User: The target is a guanylate cyclase domain-containing protein from Methylobacterium gnaphalii.

Target sequence: MRLQEILIEADRTMVQGPHPSTVVFADLAGFTVLTQEIGDAPAAERAAEFEALAHEVAVAKGGRLIKALGDGVMLLFGDAPSAAEAAIHLAAGASTLPPARIGLATGVIVPRDGDVFGRTVNMAARICAKARTNEVLVCEVTRAVIENAVPGAFTFAALDPVELKGFSAPVELYQTRALRPIAFGWQTTGDTPAHVSPTM

Starting nanobody, numbered sequentially: QVQLQESGGGLVQPGGSLRLSCAASGSSRIPPLMGWYRQDPGKGRELVALIGSGGESAYAGSVKGRFTISRDNAKNTVYLEMSSLKPEDTAVYYCNAKLRRSRISEDDFWGQGTQVTVSS

The predicted pose of the binder on its target:
């Protein structure tokens, strides 16, 4: 399996090593309402645009798009600051897309059959579900890794501790924003590659 | 006030193993974020490993595959299992805990440190 070979390679650099793997879940806010307003086919085009943007942003920051899940995507990074930059860019989206909501978690992942699994993946998904429109939430480990690697590059506003389904203790989450402007060349290169359509 | 007590340091040969412990006391709740840092003489502290309340963990690249962080919430203790030790791992190792008091306030606690020396 070609994807399994890719994940085995990522596993050697991200999952079992001293460097964290950072998982990003992002989905379009209000996608159900959008679908009701513009219809199934135009809504599917918006989801495809979001996936294409997520792929471009992930590659630009050294990460990978692992899969698309309807109006949502899962990305994987070996570098938490790069994941946060990508997430902030993706949350703002493009003028044609609703804003996204995004959750990040850092930790060990278990690669399998072209996908990634484990507590870190589940945590990122649950954090994403708690995010509001245009909000990027990170867990406490992700915040600490980012602050250690690039002090002062991001702000972190703490939320009240939240219970996440599948976790026994409340988790501390932080809304993060970049302190410096992020260069967004993607908007001028946001023309969707022609080949994106054939895989939808 | 949270107090952190490290133990388990010492002198070990290259390729050897040590287990560091950090017992936290003086708090009614377990610090949600704990970790290990190390400091070479004449240098700043560097992050070694972190562990969160949900058991999620992160490691510095320099300790990839050799160190394991874990926590025992019943004992309010965090461990660092170090294997395949190298001379470059020689440092004072410090336990750290962060305990958020409010949305705008977080306390940062450090142990006194424990020396790890890797030498033939």
């Amino acid at each position: 399996m070609r994807l399994q070979e890719i994940l085995i390679e990522a596993d050697r650099t991200m999952v079992q090593g001293p460097h964290p793997s950072t998982v990003v879940f992002a989905d379009l806010a209000g996608f159900t309402v959008l679908t009701q307003e513009i219809g199934d086919a135009p809504a599917a085009e918006r989801a495809a645009e979001f996936e294409a943007l997520a792929h471009e942003v992930a590659v630009a920051k050294g990460g990978r798009l692992i899969k698309a899940l309807g109006d949502g995507v899962m990305l994987l990074f070996g570098d938490a600051p790069s994941a946060a930059e990508a997430a902030i860019h993706l949350a703002a989206g493009a003028s044609t897309l609703p804003p996204a909501r995004i959750g990040l978690a850092t930790g060990v992942i278990v690669p399998r059959d072209g996908d990634v699994f484990g507590r870190t993946v589940n945590m990122a998904a649950r954090i994403c579900a708690k995010a509001r429109t245009n909000e990027v939430l990170v867990c406490e480990v992700t915040r600490a890794v980012i602050e250690n690697a690039v002090p002062g590059a991001f702000t972190f506003a703490a939320l009240d501790p939240v219970e996440l389904k599948g976790f026994s203790a409340p988790v501390e989450l932080y809304q993060t924003r970049a302190l410096r402007p992020i260069a967004f060349g993607w908007q001028t290169t946001g023309d969707t590659p022609a080949h994106v359509s054939p895989t939808m | 006030q949270v107090q952190l007590q490290e133990s388990g340091g010492g002198l070990v040969q290259p390729g050897g193993s040590l287990r560091l412990s950090c017992a936290a006391s003086g708090s009614s709740r377990i610090p949600p974020l704990m970790g290990w840092y190390r400091q070479d003489p004449g240098k700043g502290r560097e992050l070694v490993a972190l562990i969160g309340s949900g058991g999620e963990s992160a490691y510095a690249g320099s300790v990839k595959g050799r160190f394991t962080i874990s926590r025992d919430n019943a004992k309010n203790t965090v461990y660092l299992e170090m294997s395949s030790l190298k001379p470059e791992d020689t440092a004072v190792y410090y336990c750290n805990a962060k305990l958020r008091r409010s949305r705008i306030s977080e306390d940062d606690f450090w142990g006194q440190g424990t020396q790890v020396t890797v030498s033939s």

Reply: All structures and binding effects here, however plausible, are computed rather than measured.

User: Say we engineer Leu50Tyr + Glu106Thr into the binder. Gain, loss, or no real change in binding?

Reply: A large predicted loss. Tyr50 in CDR2 keeps leucine's contact with the target's Ala144 and adds Val141, but Thr106 in CDR3 gives up glutamate's salt bridge to the target's Arg143. That lost charge pair may matter, though either substitution could be responsible. The starting design remains the template, our best so far.

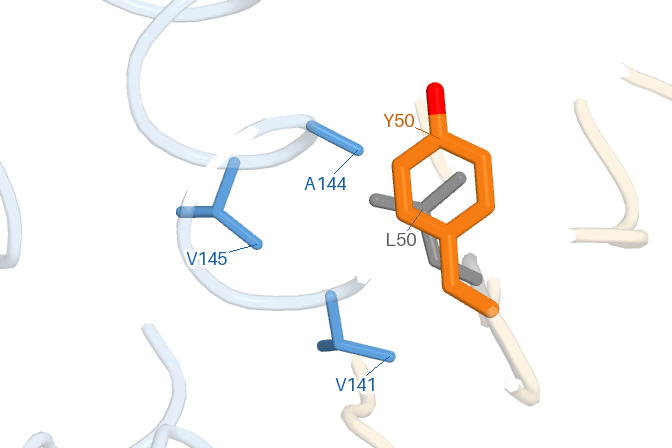
Leu50Tyr beside Val141, Ala144 and Val145, with the old side chain gray, the new one orange and target residues blue. Throughout, dashed lines are the polar contacts of just the one model drawn; only those that persist from model to model count as bonds in the text.

User: What is your verdict on Pro32Ser + Glu56Asp: a help, a hindrance, or neither?

Reply: A predicted help. Ser32 in CDR1 rests against the target's Glu172, as proline does. The shorter Asp56 in CDR2 keeps the target's Met123, lets go of Val141 and no longer sits close to Glu140, plausibly easing repulsion. The credit can't be divided, and both enter the template.

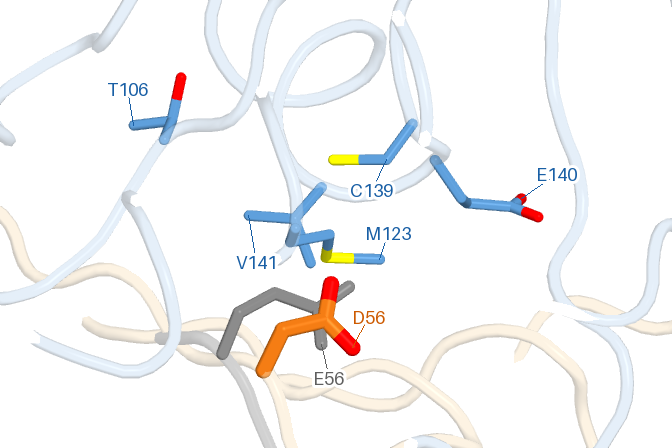
Glu56Asp with the target's Met123, Glu140 and Val141.

User: Is the Asp56Glu + Lys98Asn variant predicted to be the better binder?

Reply: No, predicted worse. Glu56 regains the target's Val141 but brings its negative charge back toward Glu140. In CDR3, Lys98 grazes the target's Glu140 and Arg143, while Asn98 grazes only Arg143. Both changes could make Glu140's surroundings less favorable, so the template stands.

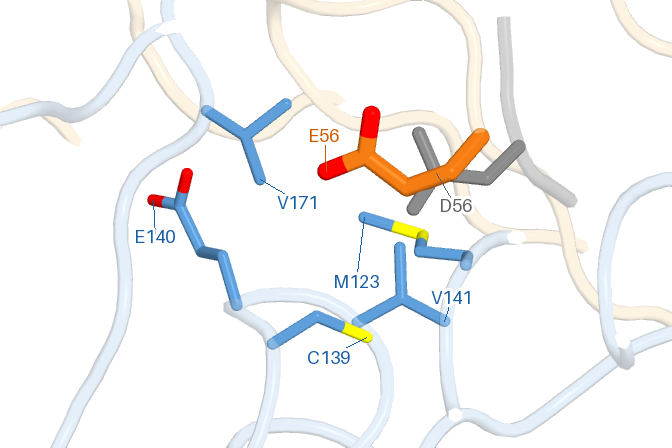
Asp56Glu with the target's Met123, Glu140 and Val141.

User: Does Gly52Tyr damage the interface?

Reply: Yes, predicted binding suffers badly. Gly52 in CDR2 just brushes the target's Val141, and with tyrosine there the complex can't be modelled reliably. There is probably no room for a ring.

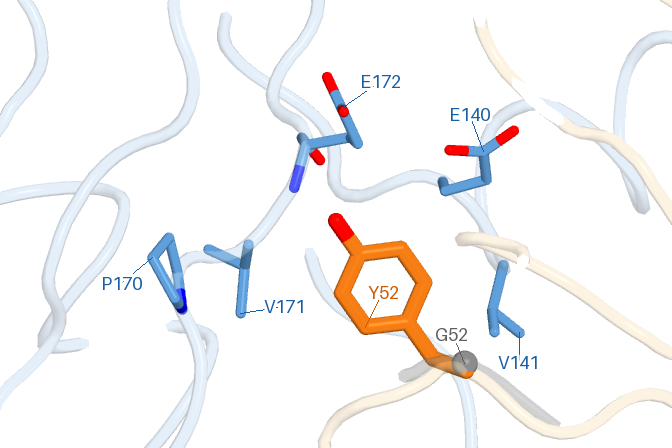
Gly52Tyr laid onto the template's pose, near the target's Glu140, Val141 and Pro170.

User: For Leu50Phe + Ser53Arg, which way does binding move?

Reply: Downward: predicted binding deteriorates. Phe50 keeps the target's Ala144 but trades Val141 for Val145. Arg53 forms a salt bridge with the target's Glu172, whereas serine only skims Ala169 and Pro170. Meanwhile, the binder's Arg100 and Arg103 lose their bridges to the target's Glu172 and Asp160, so the new pairing may simply displace existing ones.

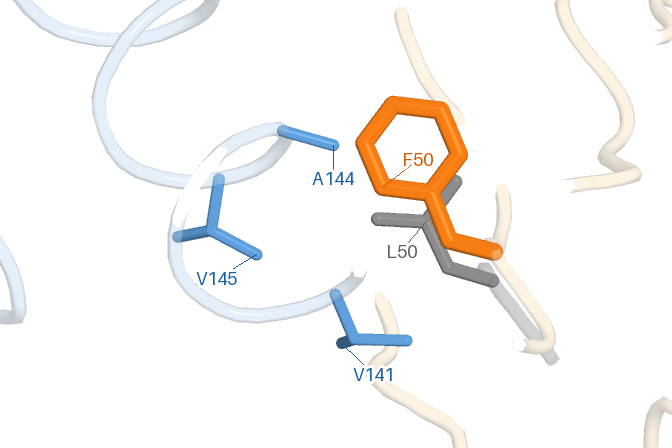
Leu50Phe with the target's Val141, Ala144 and Val145.

User: Suppose we introduce Pro31Phe + Ile104Asn. Gain, loss, or no real change?

Reply: A predicted gain, and both are carried into the template. Neither position, in CDR1 and CDR3 respectively, touches the target consistently before or after, so the contacts don't explain it.

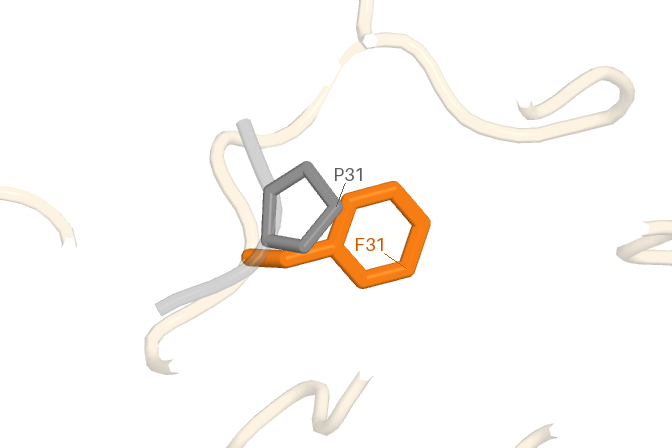
Pro31Phe, with no target residue close enough to draw.

User: Would Glu106Phe help, hinder, or do neither?

Reply: It is predicted to hinder severely. Phe106 lies against the target's Tyr174 but forfeits the salt bridge to Arg143. That bridge seems worth more than an aromatic contact, even though glutamate sits near the target's like-charged Glu140.

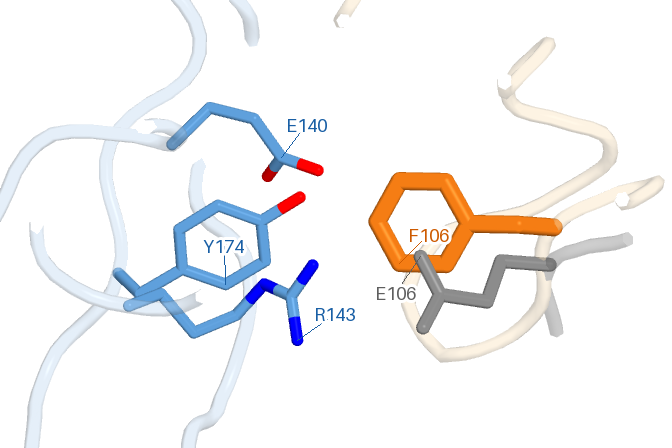
Glu106Phe with the target's Glu140, Arg143 and Tyr174.

User: Is Gly54Phe + Ser57Asn expected to beat the template?

Reply: No, it is expected to bind worse. In CDR2, Gly54's backbone hydrogen bonds to the target's Ser168 give way to one from Phe54 to Arg119, plus packing against Phe167, Ala169 and Val171. Asn57 makes a backbone bond to the target's Gly107, which serine only brushes. However, the pose shifts and the binder's Ser53 loses its hydrogen bond to the target's Pro170 backbone, so the additions may cost the original fit.

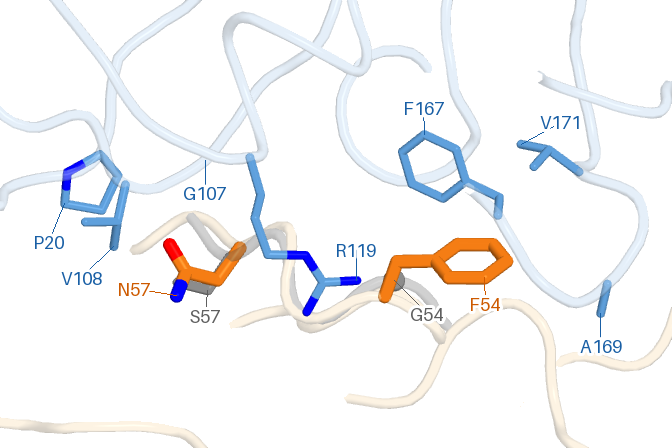
Gly54Phe + Ser57Asn near the target's Gly107, Arg119, Phe167 and Val171, with the template laid onto the new pose.

User: Can you tell me whether Leu33Val + Gly55Ser harms the interface?

Reply: Yes, modelled binding suffers. Leu33 in CDR1 covers the target's Glu140 and Val141, but the shorter valine reaches only Glu140. Position 55 in CDR2 makes only glancing contact either way, so lost hydrophobic packing is a plausible cause.

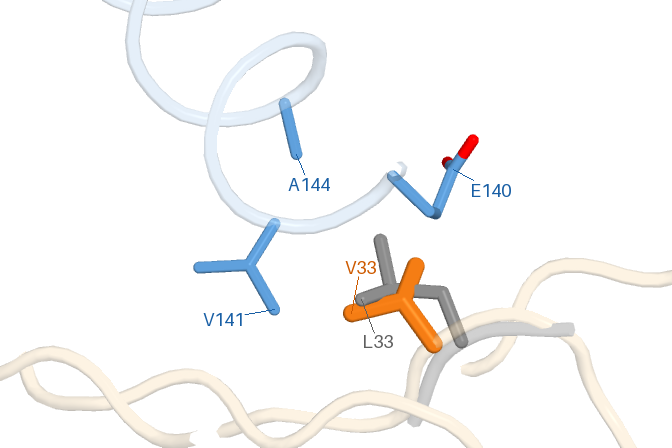
Leu33Val with the target's Glu140, Val141 and Ala144.

User: For Ser32Tyr, what is the direction of any change?

Reply: Sharply downward, as predicted binding goes. Tyr32 keeps serine's contact with the target's Glu172 and adds Glu140, while the binder's Arg100 comes away from the target's Ala158. The ring may crowd this acidic patch.

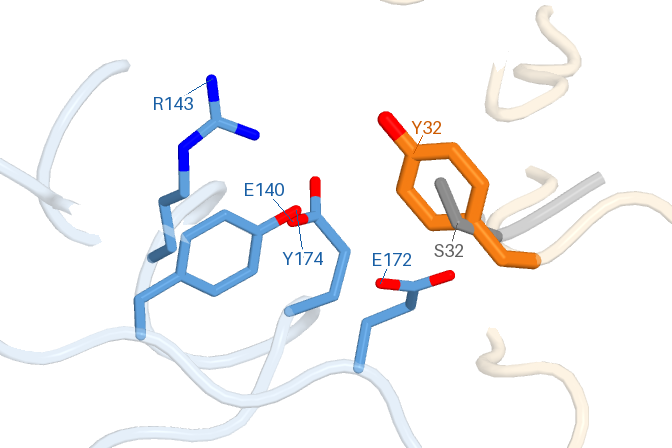
Ser32Tyr with the target's Glu140, Arg143, Glu172 and Tyr174.

User: Say we make Leu33Ile + Ser57Thr. Gain, loss, or no real change?

Reply: A large computed loss. Both positions keep their target neighbors, Glu140 and Val141 for 33 and a light touch on Thr106 through Val108 for 57. Yet the binder's Ser32 leaves the target's Glu172, and Ser53 loses its bond to Pro170. Branching next to the backbone, common to both new residues, may distort the loops.

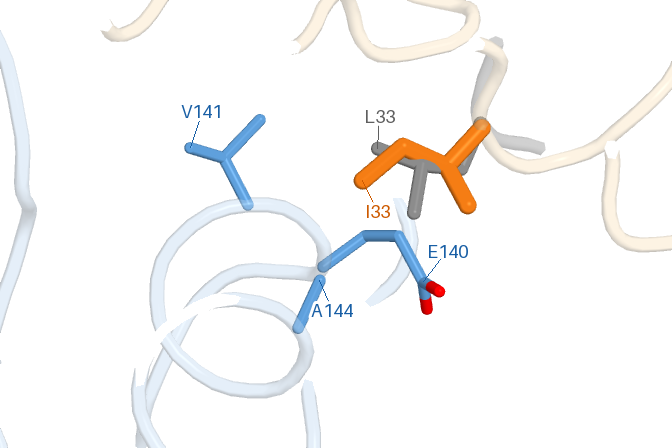
Leu33Ile with the target's Glu140, Val141 and Ala144.

User: And your verdict on Lys98Arg: help, hindrance, or neither?

Reply: A predicted help. Lysine hardly reaches the target's Glu140, whereas arginine forms a salt bridge with it, and the binder's Ser32 now nestles against Glu140 too. Arginine's longer reach and broad charged tip apparently outweigh its closeness to the target's positive Arg143. Arg98 joins the template.

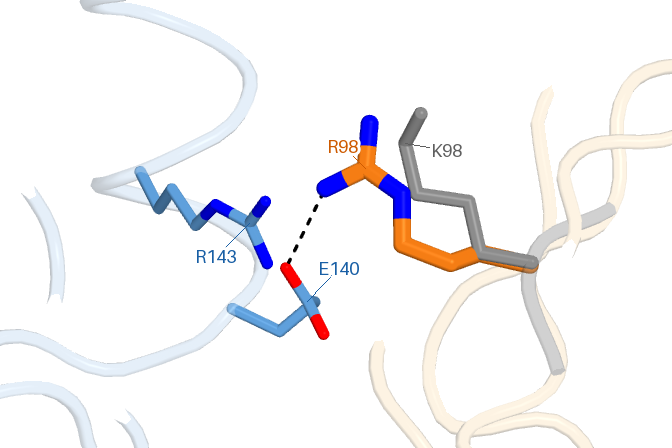
Lys98Arg with the target's Glu140 and Arg143.

User: Is Leu50Val + Arg98Gly predicted to bind better?

Reply: No, predicted far worse. Val50 holds the target's Val141 but falls short of Ala144, and Gly98 has no side chain to pair with Glu140. Losing both packing and a salt bridge could account for it.

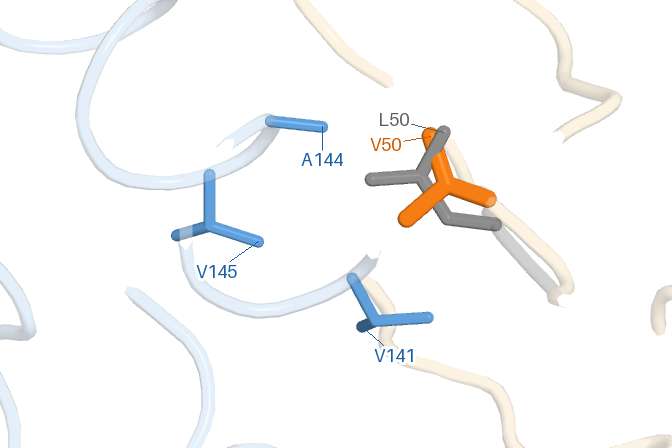
Leu50Val with the target's Val141, Ala144 and Val145.

User: Would Ala58Leu + Arg103Tyr damage the interface?

Reply: Yes, severely in the predictions. Ala58 in CDR2 tucks against the target's Pro20 and Thr106, and Arg103 in CDR3 pairs with the target's Asp160. The variant has no dependable pose. Leucine may be too big, and tyrosine can't replace the charge, but their effects aren't separable.

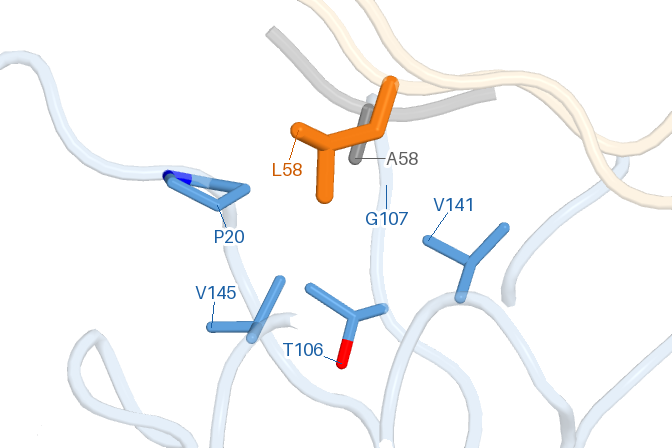
Ala58Leu with the target's Pro20, Thr106 and Val145.

User: Which direction does Arg98Asn take binding?

Reply: Steeply downward in the model. Short, neutral Asn98 makes no lasting target contact. The bridge to the target's Glu140 disappears, as does the binder's Ser32 hydrogen bond to it, suggesting that arginine also steadies nearby contacts.

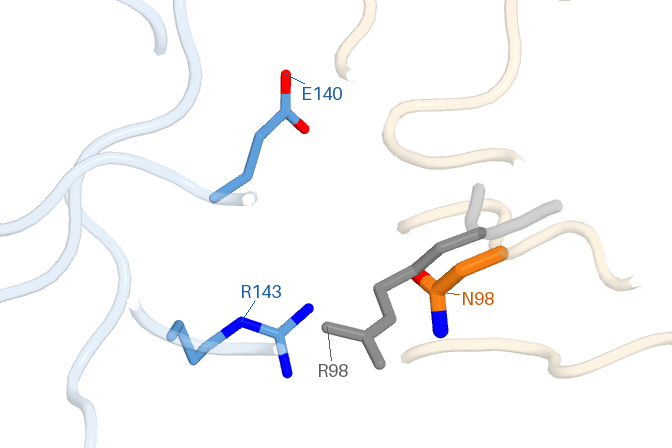
Arg98Asn with the target's Glu140 and Arg143.

User: Suppose we put in Ser53Asn + Gly55Arg. Gain, loss, or no real change?

Reply: A predicted loss. Ser53 hydrogen bonds to the backbone of the target's Pro170, while Asn53 only skims that loop. Arg55, like glycine, scarcely touches the target's Arg119, so it seems to offer nothing in return.

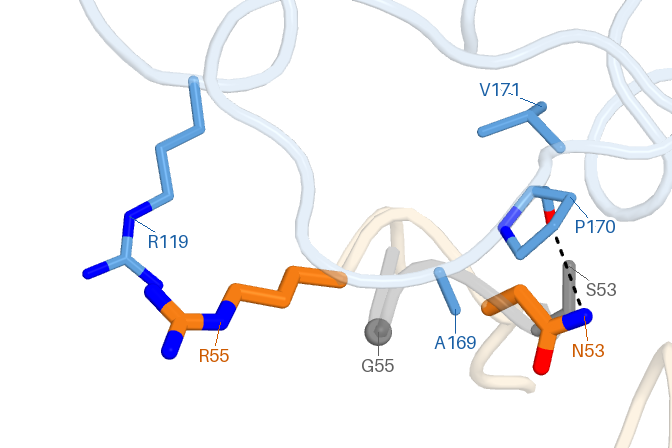
Ser53Asn + Gly55Arg with the target's Arg119, Ala169 and Pro170.

User: Is Ser32Met + Gly52Asp a help, a hindrance, or neither?

Reply: A major predicted hindrance, with no trustworthy pose. Methionine removes the hydroxyl that bonds Ser32 to the target's Glu140, and aspartate adds bulk and charge where Gly52 brushes the target's Val141. Both positions also fare badly with tyrosine, so crowding is plausible.

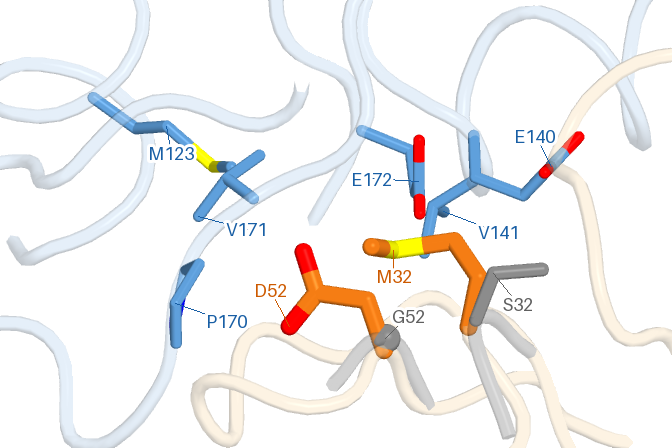
Ser32Met + Gly52Asp laid onto the template's pose, near the target's Glu140, Val141 and Glu172.

User: Which design is best overall, and what does this target want?

Reply: The best carries Pro31Phe + Pro32Ser + Glu56Asp + Lys98Arg + Ile104Asn. It is predicted to bind far better than the start, with a confidently modelled interface.

Final sequence: QVQLQESGGGLVQPGGSLRLSCAASGSSRIFSLMGWYRQDPGKGRELVALIGSGGDSAYAGSVKGRFTISRDNAKNTVYLEMSSLKPEDTAVYYCNARLRRSRNSEDDFWGQGTQVTVSS

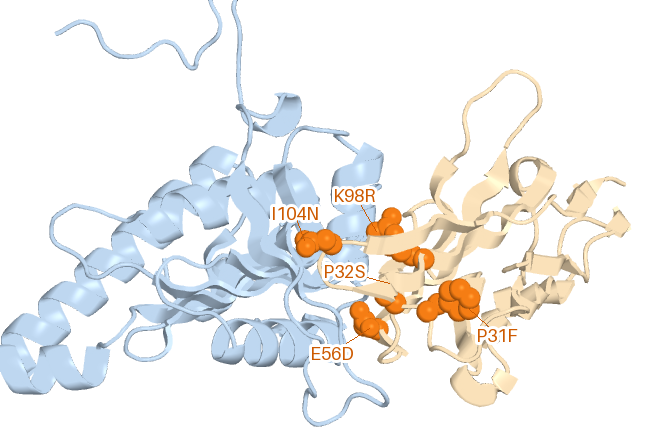
The final complex, with the target pale blue, the binder pale orange and side chains that differ from the start as orange spheres.

The predictions favor matching charges in CDR3: Arg98 for the target's Glu140, Glu106 for its Arg143 and, less directly tested, Arg103 for its Asp160, with Arg100 lying against the target's Glu172 and Tyr174. They favor leucines at binder positions 33 and 50 over the target's helix around Val141, and the shorter acid at 56 beside its Met123, though these positions change only alongside others.

Elsewhere they favor small binder residues: Ser32 and Ser53 for hydrogen bonds to the target's Glu140 and Pro170 backbone, glycine at 52 and 54, and alanine at 58. They disfavor bulk at these sites, especially 32 and 52, and any substitution that surrenders the salt bridge at 98 or 106, even for extra packing.